The starting design was an antibody Fv set against a transcriptional regulatory protein from Enterobacteriaceae, possibly a single domain of it.

Target sequence: MPMKFKQIQAFITVAREGNMTLAAEKMGITQSGLSRLLLSLEADLSASLFERHKHGMALSEYGSAFLPYALTMPNTEQKAREEIELIRGAGKGILRIGCVSSLLTSHFIDKLAAFHQRHPQIHLRIVDRIDSELYKLLLMHDIDIALCGPLPHDEKIVVRGKI

Starting design: VH: QVQLQHSGGGLEQPGGSLRISCAASGFSVSGFRMSWVRQAPGKGLQWVSTISGSRSRTHYADSVRGRFTVSRDTSKNMVYLQMNSLRVEDTALYYCVKGNIFFDFWGQGTLVTVSS VL: DIQMTQSPATLSVSPGETVTLSCRASQSVLVMLAWYRHKAGQAPMILVSGESDRASGAPARFSGSGYGTEFTLTITSLQSEDFAVYYCLQDFKMPYTFGQGTKVEVK

The predicted pose of the binder on its target:
Amino acid sequence: MPMKFKQIQAFITVAREGNMTLAAEKMGITQSGLSRLLLSLEADLSASLFERHKHGMALSEYGSAFLPYALTMPNTEQKAREEIELIRGAGKGILRIGCVSSLLTSHFIDKLAAFHQRHPQIHLRIVDRIDSELYKLLLMHDIDIALCGPLPHDEKIVVRGKI
Amino acid sequence: QVQLQHSGGGLEQPGGSLRISCAASGFSVSGFRMSWVRQAPGKGLQWVSTISGSRSRTHYADSVRGRFTVSRDTSKNMVYLQMNSLRVEDTALYYCVKGNIFFDFWGQGTLVTVSS
Amino acid sequence: DIQMTQSPATLSVSPGETVTLSCRASQSVLVMLAWYRHKAGQAPMILVSGESDRASGAPARFSGSGYGTEFTLTITSLQSEDFAVYYCLQDFKMPYTFGQGTKVEVK
């Protein structure tokens, strides 16, 4: 049986709370339902993720190893949903522009306004950073375009023009 | 309400020994990873040791391995750090920390000073 | 060992301003990074954990972002209690390591 996101959420919640009753309350399910989710996940992994004791639940060695990866799965789902929303709004998309402060002049602001008039469906978001931070933001896809001084050569970056 | 109450800090000579303690309330120490983090004067935070799971598995930073021992007493809901062969560089404010996912809750710390 | 590098080392700002602090890991820590505020004379306080999970009891003005090796903490509308030292921690692999800290001080 493949892993399900609800099983991952159950694991994370029990790990965070250290207690089945509190975790079940946080998830809005019964304690028996929570126990079933954990047992199903443990069966799929062929590993006990917790050690039970009279005062709660402690992560096993296997649970501790699994935890960092378990925490990435909800984040990956959310990022996937955000990518779908970006595609859905492609004609009305958001253009994230990183710019060095020295380029944020009245002349440059006028050019952005003219761009927006030509493409009113595109929302402009502008951040100012130094060149090295803009390079990193571009590589991390936190901005779509950078307006800055000379950048190091990088196969992942396309220079579209010089001002 | 979660609380971590420190005790046992003080002054020692190099080569000496000291045990510091952390009394927990509002949760069971047996359900949580419990850690010690220290801050030397004018320095940043440094992880020292961790005790986790009901089997009390222990882990140590290299600078203290073989000299420090972390333990717990689940009946008293206490965590201990036994510090042997103390060095001047062990001088720090020592924090007891609770959390299975990150260091969520910190005690106020107890000062350990090692000097001749 | 995973080295955590914070920038800037010191930041001088006025109350009410918005600031962004950075933390870089020498190798990927996935989402296993947390941010702490440490005021003199007090215990460190967790603010944000994972990619963006604000800790219970942390004010809403704190937000986090990042994955892998690059992480940021944003503090909007700085309050008097926010002038402190901030640390990032990786909790991915032992030894657990903190950044060297960023001191946020009044201008």

All structures here were modelled, and every outcome is a prediction drawn from them, not a measurement. Binder residues are prefixed H: (heavy) or L: (light) and numbered sequentially along each chain; unprefixed residues are the target's.

The heavy chain's first two CDR loops met the target around Glu51, His53 and His55, while its third reached Ala15, Arg16 and Leu67. The light chain lay along the helix running from Pro68 to Lys79.

Round 1 changed L:Val31 to Asn, replacing a side chain that rested against Leu71, Thr72 and Asn75. Predicted affinity fell far below that of the starting design. The variant could not be placed reliably, so its contacts are unknown, but a polar amide may suit this partly hydrophobic patch poorly.

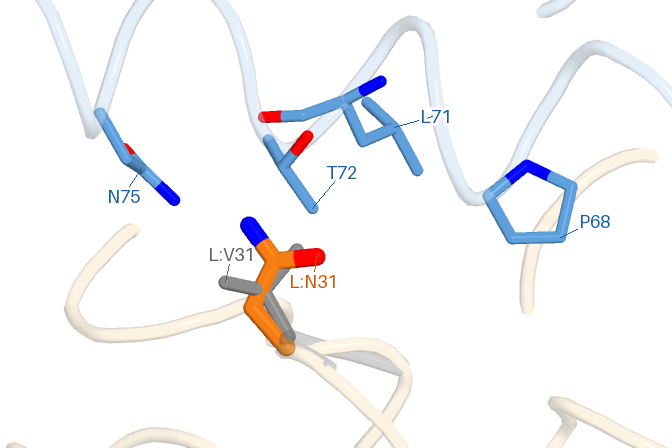
L:Val31 to Asn on the earlier pose, near Leu71, Thr72 and Asn75, with the old side chain gray, the new one orange and target residues blue. Dashes in these pictures mark polar contacts in a single prediction; the text goes by what most predictions agree on, which may be fewer bonds.

Round 2 combined H:Gly31 to Asp with L:Glu51 to Gln. The glycine had only grazed Gly18, His53, Met57 and Ala58; the glutamate had touched Asn75 and formed a salt bridge with Lys79. Binding was expected to increase, and this variant became the current lead. H:Asp31 hydrogen-bonded to His53 and the Met57 backbone, while L:Gln51 kept only Asn75. The new bonds may have outweighed lost salt bridges at Lys79 and between H:Arg55 and Glu51, though neither substitution was tested alone.

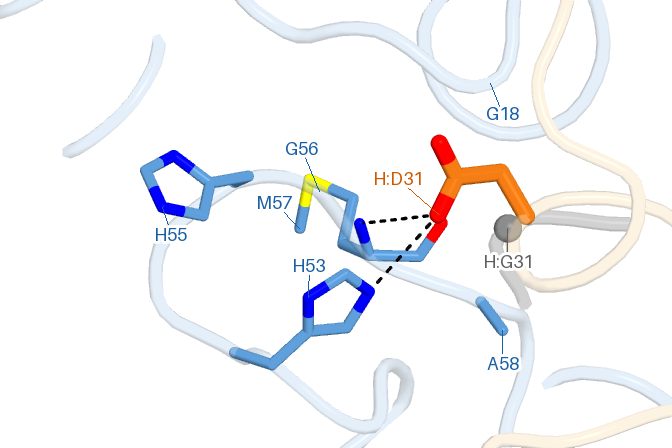
H:Gly31 to Asp, shown with Gly18, His53, Met57 and Ala58.

Round 3 took L:Gln51 to Met at the contact with Asn75. The variant was predicted to bind about as before and was not kept. Methionine touched Asn75 and Lys79 and made a backbone hydrogen bond to Asn75, apparently an even trade.

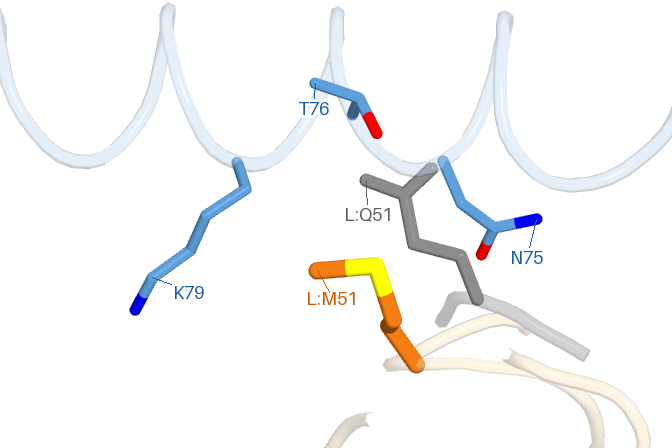
L:Gln51 to Met beside Asn75, Thr76 and Lys79.

Round 4 made the substitutions H:Asp31 to Gly, L:Val31 to Pro and L:Asp53 to Glu. The old residues had bonded to His53 and Met57, leaned on Leu71, Thr72 and Asn75, and paired with Arg16, respectively. The computed effect on binding was a large loss. The binder moved, glycine lacked the hydrogen bonds and proline missed Asn75, although the Arg16 salt bridge survived. Weakening both chains' footholds probably contributed.

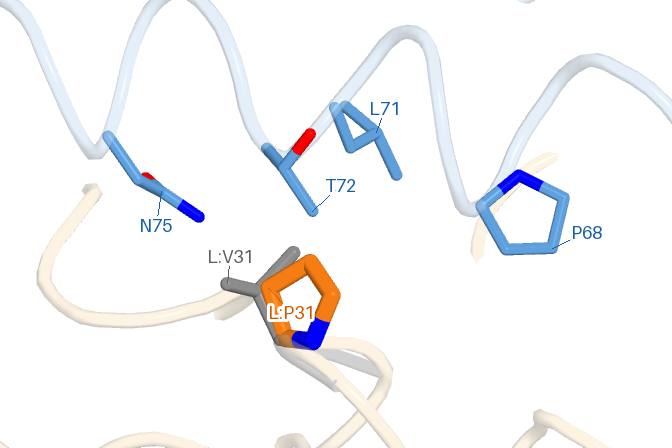
L:Val31 to Pro beside Pro68, Leu71, Thr72 and Asn75.

Round 5 tried H:Ser30 to Phe, H:Gly53 to Ser and L:Asp53 to Glu. The serine had skimmed His53 and Ala58, the glycine had skimmed Glu51, Ala58 and Leu59, and the aspartate had paired with Arg16. Against the current lead, the prediction was for a poorer binder. Neither new heavy-chain side chain found a firm contact, and the Arg16 pairing persisted. H:Ser54 lost its backbone bond to Glu51, and H:Arg57 left Glu51 and Leu59 for a salt bridge with Glu61, suggesting a disturbed second heavy loop.

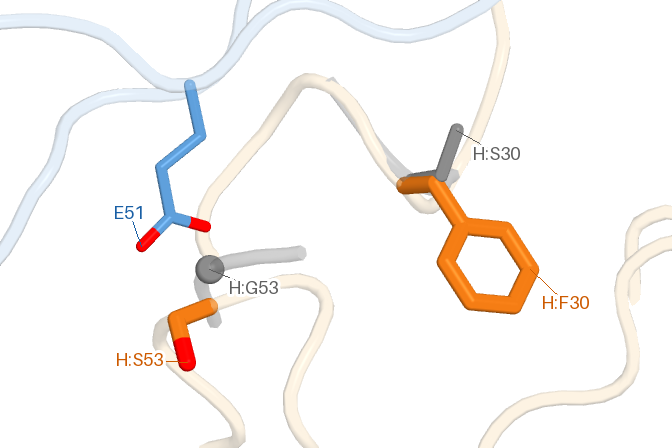
H:Gly53 to Ser and H:Ser30 to Phe, shown with Glu51.

Round 6 combined H:Asp31 to Gly, H:Arg55 to Gly and L:Val31 to Asn. These replaced the partner of His53 and Met57, a marginal neighbour of Glu51, and the valine on Leu71, Thr72 and Asn75. Modelled binding appeared greatly diminished. H:Gly31 held His53 through its backbone, H:Gly55 made no lasting contact, and L:Asn31 bonded only to the Leu71 backbone. Lost valine packing was one likely cause, in line with round 1.

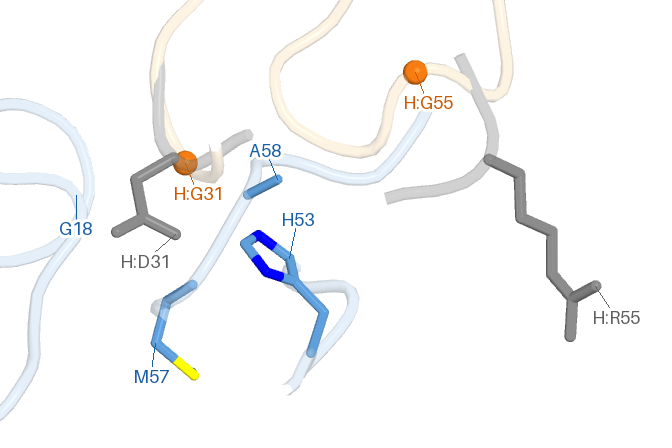
H:Asp31 to Gly and H:Arg55 to Gly, shown with Gly18, His53, Met57 and Ala58.

Round 7 changed only H:Asp31 to Ile, again at the site bonded to His53 and Met57. Predicted affinity was raised, making this the current lead. Isoleucine nestled against Gly18, His53 and the stretch from His55 to Ala58. H:Ser28 also regained a contact with His55, and L:Gln51 bonded to Asn75. This niche may prefer a neutral side chain to a carboxylate, which is costly to strip of water.

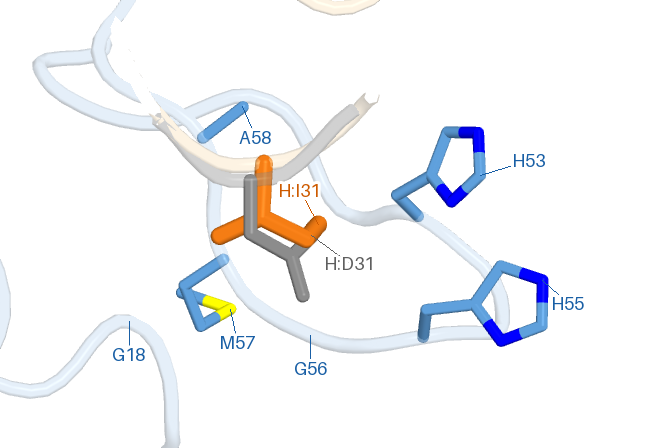
H:Asp31 to Ile among Gly18, His53, His55, Gly56, Met57 and Ala58.

Round 8 substituted H:Ile31 to Ser in that same niche. Binding was expected to stay level, and isoleucine was retained. Serine touched Gly18 and hydrogen-bonded to His53, while H:Ser28 let go of His55. Since so small a residue matched isoleucine, shedding the charge may have mattered more than filling the space.

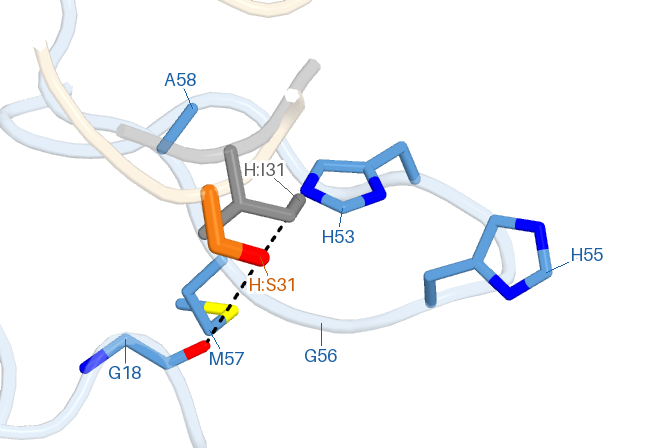
H:Ile31 to Ser among Gly18, His53, His55, Gly56, Met57 and Ala58.

Round 9 paired H:Phe32 to Trp with L:Leu30 to Tyr. The phenylalanine had covered Glu17 and Gly18, and the leucine Pro68 and Tyr69. The variant was predicted to bind more loosely. Tryptophan added Arg16, but tyrosine lost Pro68. A poorer fit on the helix is plausible, though either larger side chain could have been responsible.

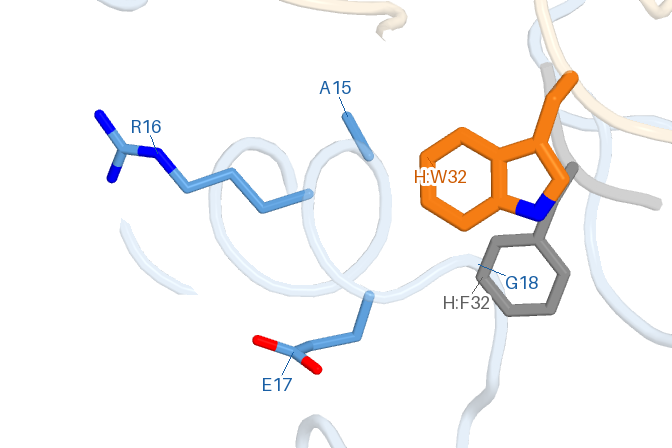
H:Phe32 to Trp beside Arg16, Glu17 and Gly18.

Round 10 introduced H:Ser54 to Thr and H:Asn100 to Asp. The serine had bonded to Glu51 through both backbone and side chain; the asparagine had bonded to the Ala15 backbone and touched Leu59. The effect on predicted binding was a steep drop. Threonine kept its bonds and added His53, whereas aspartate lost Ala15 and neighbouring H:Ile101 lost Leu71. Aspartate is the likelier cause, since it cannot donate a hydrogen bond to a backbone carbonyl, but it was not isolated.

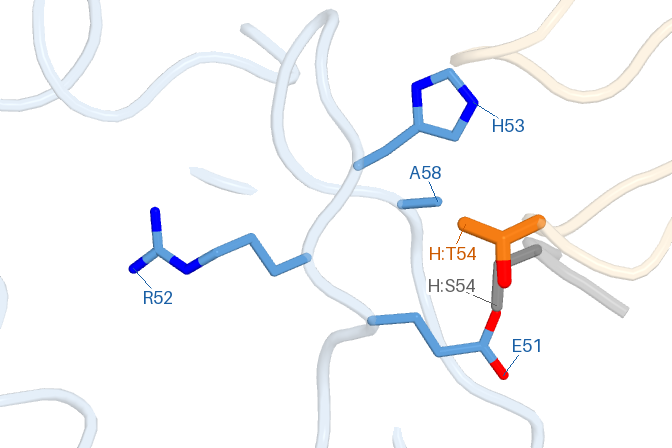
H:Ser54 to Thr beside Glu51, Arg52, His53 and Ala58.

Round 11 combined H:Ser28 to Tyr, H:Ser30 to Tyr and H:Ser54 to Ala. The first serine had touched His55, the second had brushed His53, His55 and Ala58, and the third had bonded to Glu51. The model predicted a better binder, which became the current lead. In an altered pose, both tyrosines lay against His55, and H:Tyr30 also hydrogen-bonded to it and touched His53. Alanine kept just the backbone bond to Glu51. Aromatic contact with the histidines may explain the gain, though credit belongs to the set.

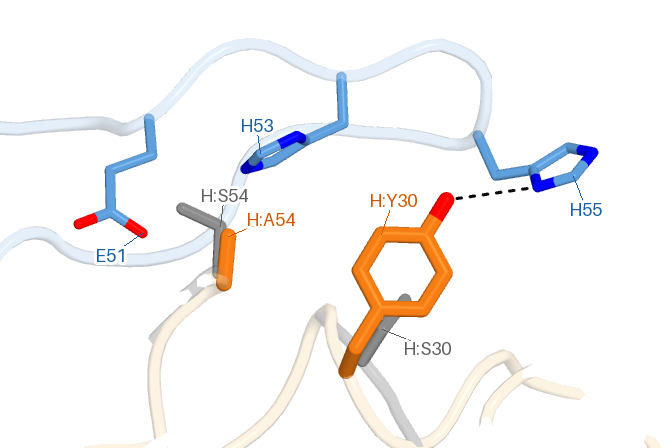
H:Ser30 to Tyr and H:Ser54 to Ala, shown with Glu51, His53 and His55.

Round 12 changed H:Tyr28 to Lys at its contact with His55. Computed binding appeared unaffected, so tyrosine stayed. Lysine still lay against His55, although H:Tyr30 lost its hydrogen bond there. Position 28 seemed not to need a ring.

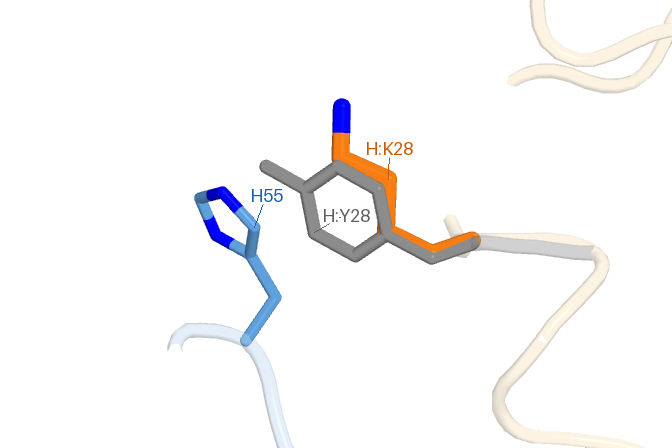
H:Tyr28 to Lys beside His55.

Round 13 applied L:Val31 to Asn to the current lead, where valine still sat on Leu71, Thr72 and Asn75. Predicted affinity was lowered. Asparagine bonded to the Leu71 backbone and touched Thr72 but missed Asn75. The hydrogen bond apparently did not repay the lost nonpolar packing.

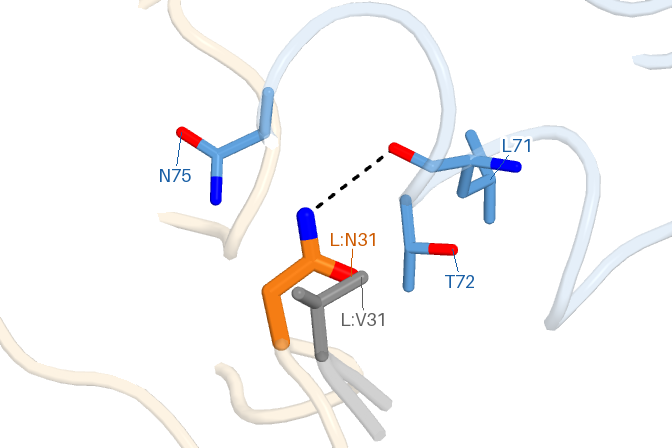
L:Val31 to Asn beside Leu71, Thr72 and Asn75.

Round 14 shortened L:Leu30 to Val, where leucine had spanned Pro68, Tyr69 and Thr72. Binding was expected to decrease. Valine reached only Thr72, the binder repositioned, and framework residue L:Tyr67 lost its own contact with Thr72. Leucine's length and shape probably suited the span better.

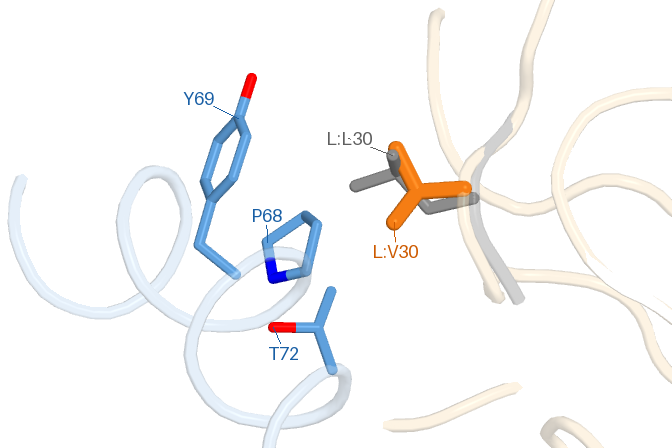
L:Leu30 to Val beside Pro68, Tyr69 and Thr72.

Round 15 combined H:Arg57 to Asn, L:Val31 to Ile and L:Phe92 to Gly. Arginine had paired with Glu51, bonded to the Leu59 backbone and touched Ser60 and Glu61. Valine had met Leu71, Thr72 and Asn75, and phenylalanine had covered Pro68 and Tyr69. The variant was predicted to bind less tightly. The binder settled differently, with isoleucine preserving valine's contacts, asparagine holding only Glu61 and glycine scarcely reaching Pro68. Losing the salt bridge and the aromatic cover were the likeliest causes.

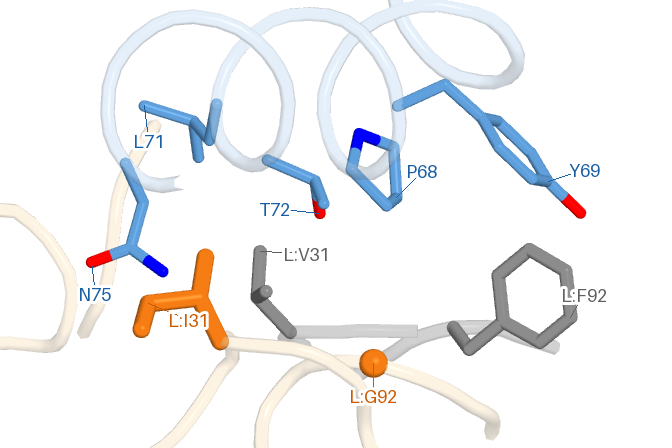
L:Val31 to Ile and L:Phe92 to Gly beside Pro68, Tyr69, Leu71, Thr72 and Asn75.

The best design was therefore the round 11 variant, confidently modelled and predicted to bind far better than the start. It carried H:Ser28 to Tyr, H:Ser30 to Tyr, H:Gly31 to Ile, H:Ser54 to Ala and L:Glu51 to Gln.

Final design: VH: QVQLQHSGGGLEQPGGSLRISCAASGFYVYIFRMSWVRQAPGKGLQWVSTISGARSRTHYADSVRGRFTVSRDTSKNMVYLQMNSLRVEDTALYYCVKGNIFFDFWGQGTLVTVSS VL: DIQMTQSPATLSVSPGETVTLSCRASQSVLVMLAWYRHKAGQAPMILVSGQSDRASGAPARFSGSGYGTEFTLTITSLQSEDFAVYYCLQDFKMPYTFGQGTKVEVK

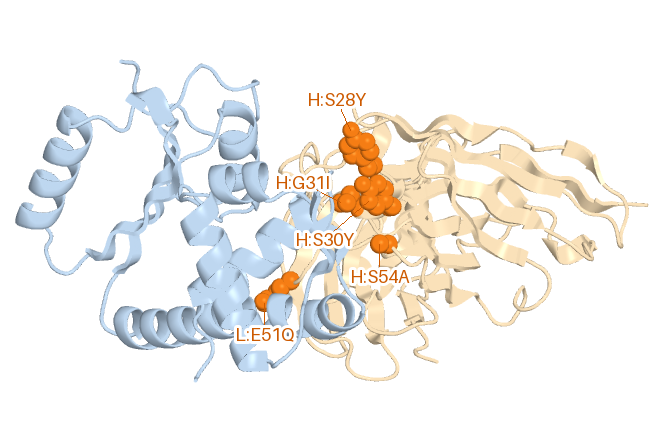
The final complex, with the target pale blue, the binder pale orange and side chains differing from the start as orange spheres.

On this target, the predictions favor nonpolar cover of the helix from Pro68 to Asn75, supplied by L:Leu30, L:Val31, L:Met32 and L:Phe92. Around His53 and His55, they favor a neutral Ile or Ser at H:31 and, on evidence from combined substitutions, Tyr at H:30. The modelled interface also relies on H:Arg57 and the backbone of H:54 at Glu51, a hydrogen-bond donor at H:100 for Ala15, and nonpolar H:Phe32 and H:Ile101 near Arg16 to Gly18. There is more latitude at H:28 (Tyr or Lys) and L:51 (Gln or Met). The clearest things to avoid are Asn at L:31 and a shortened side chain at L:30. Asp at H:100, Ser at H:53, larger rings at H:32 or L:30, and trimming H:Arg57 or L:Phe92 also look unfavorable, though each was seen only alongside other substitutions.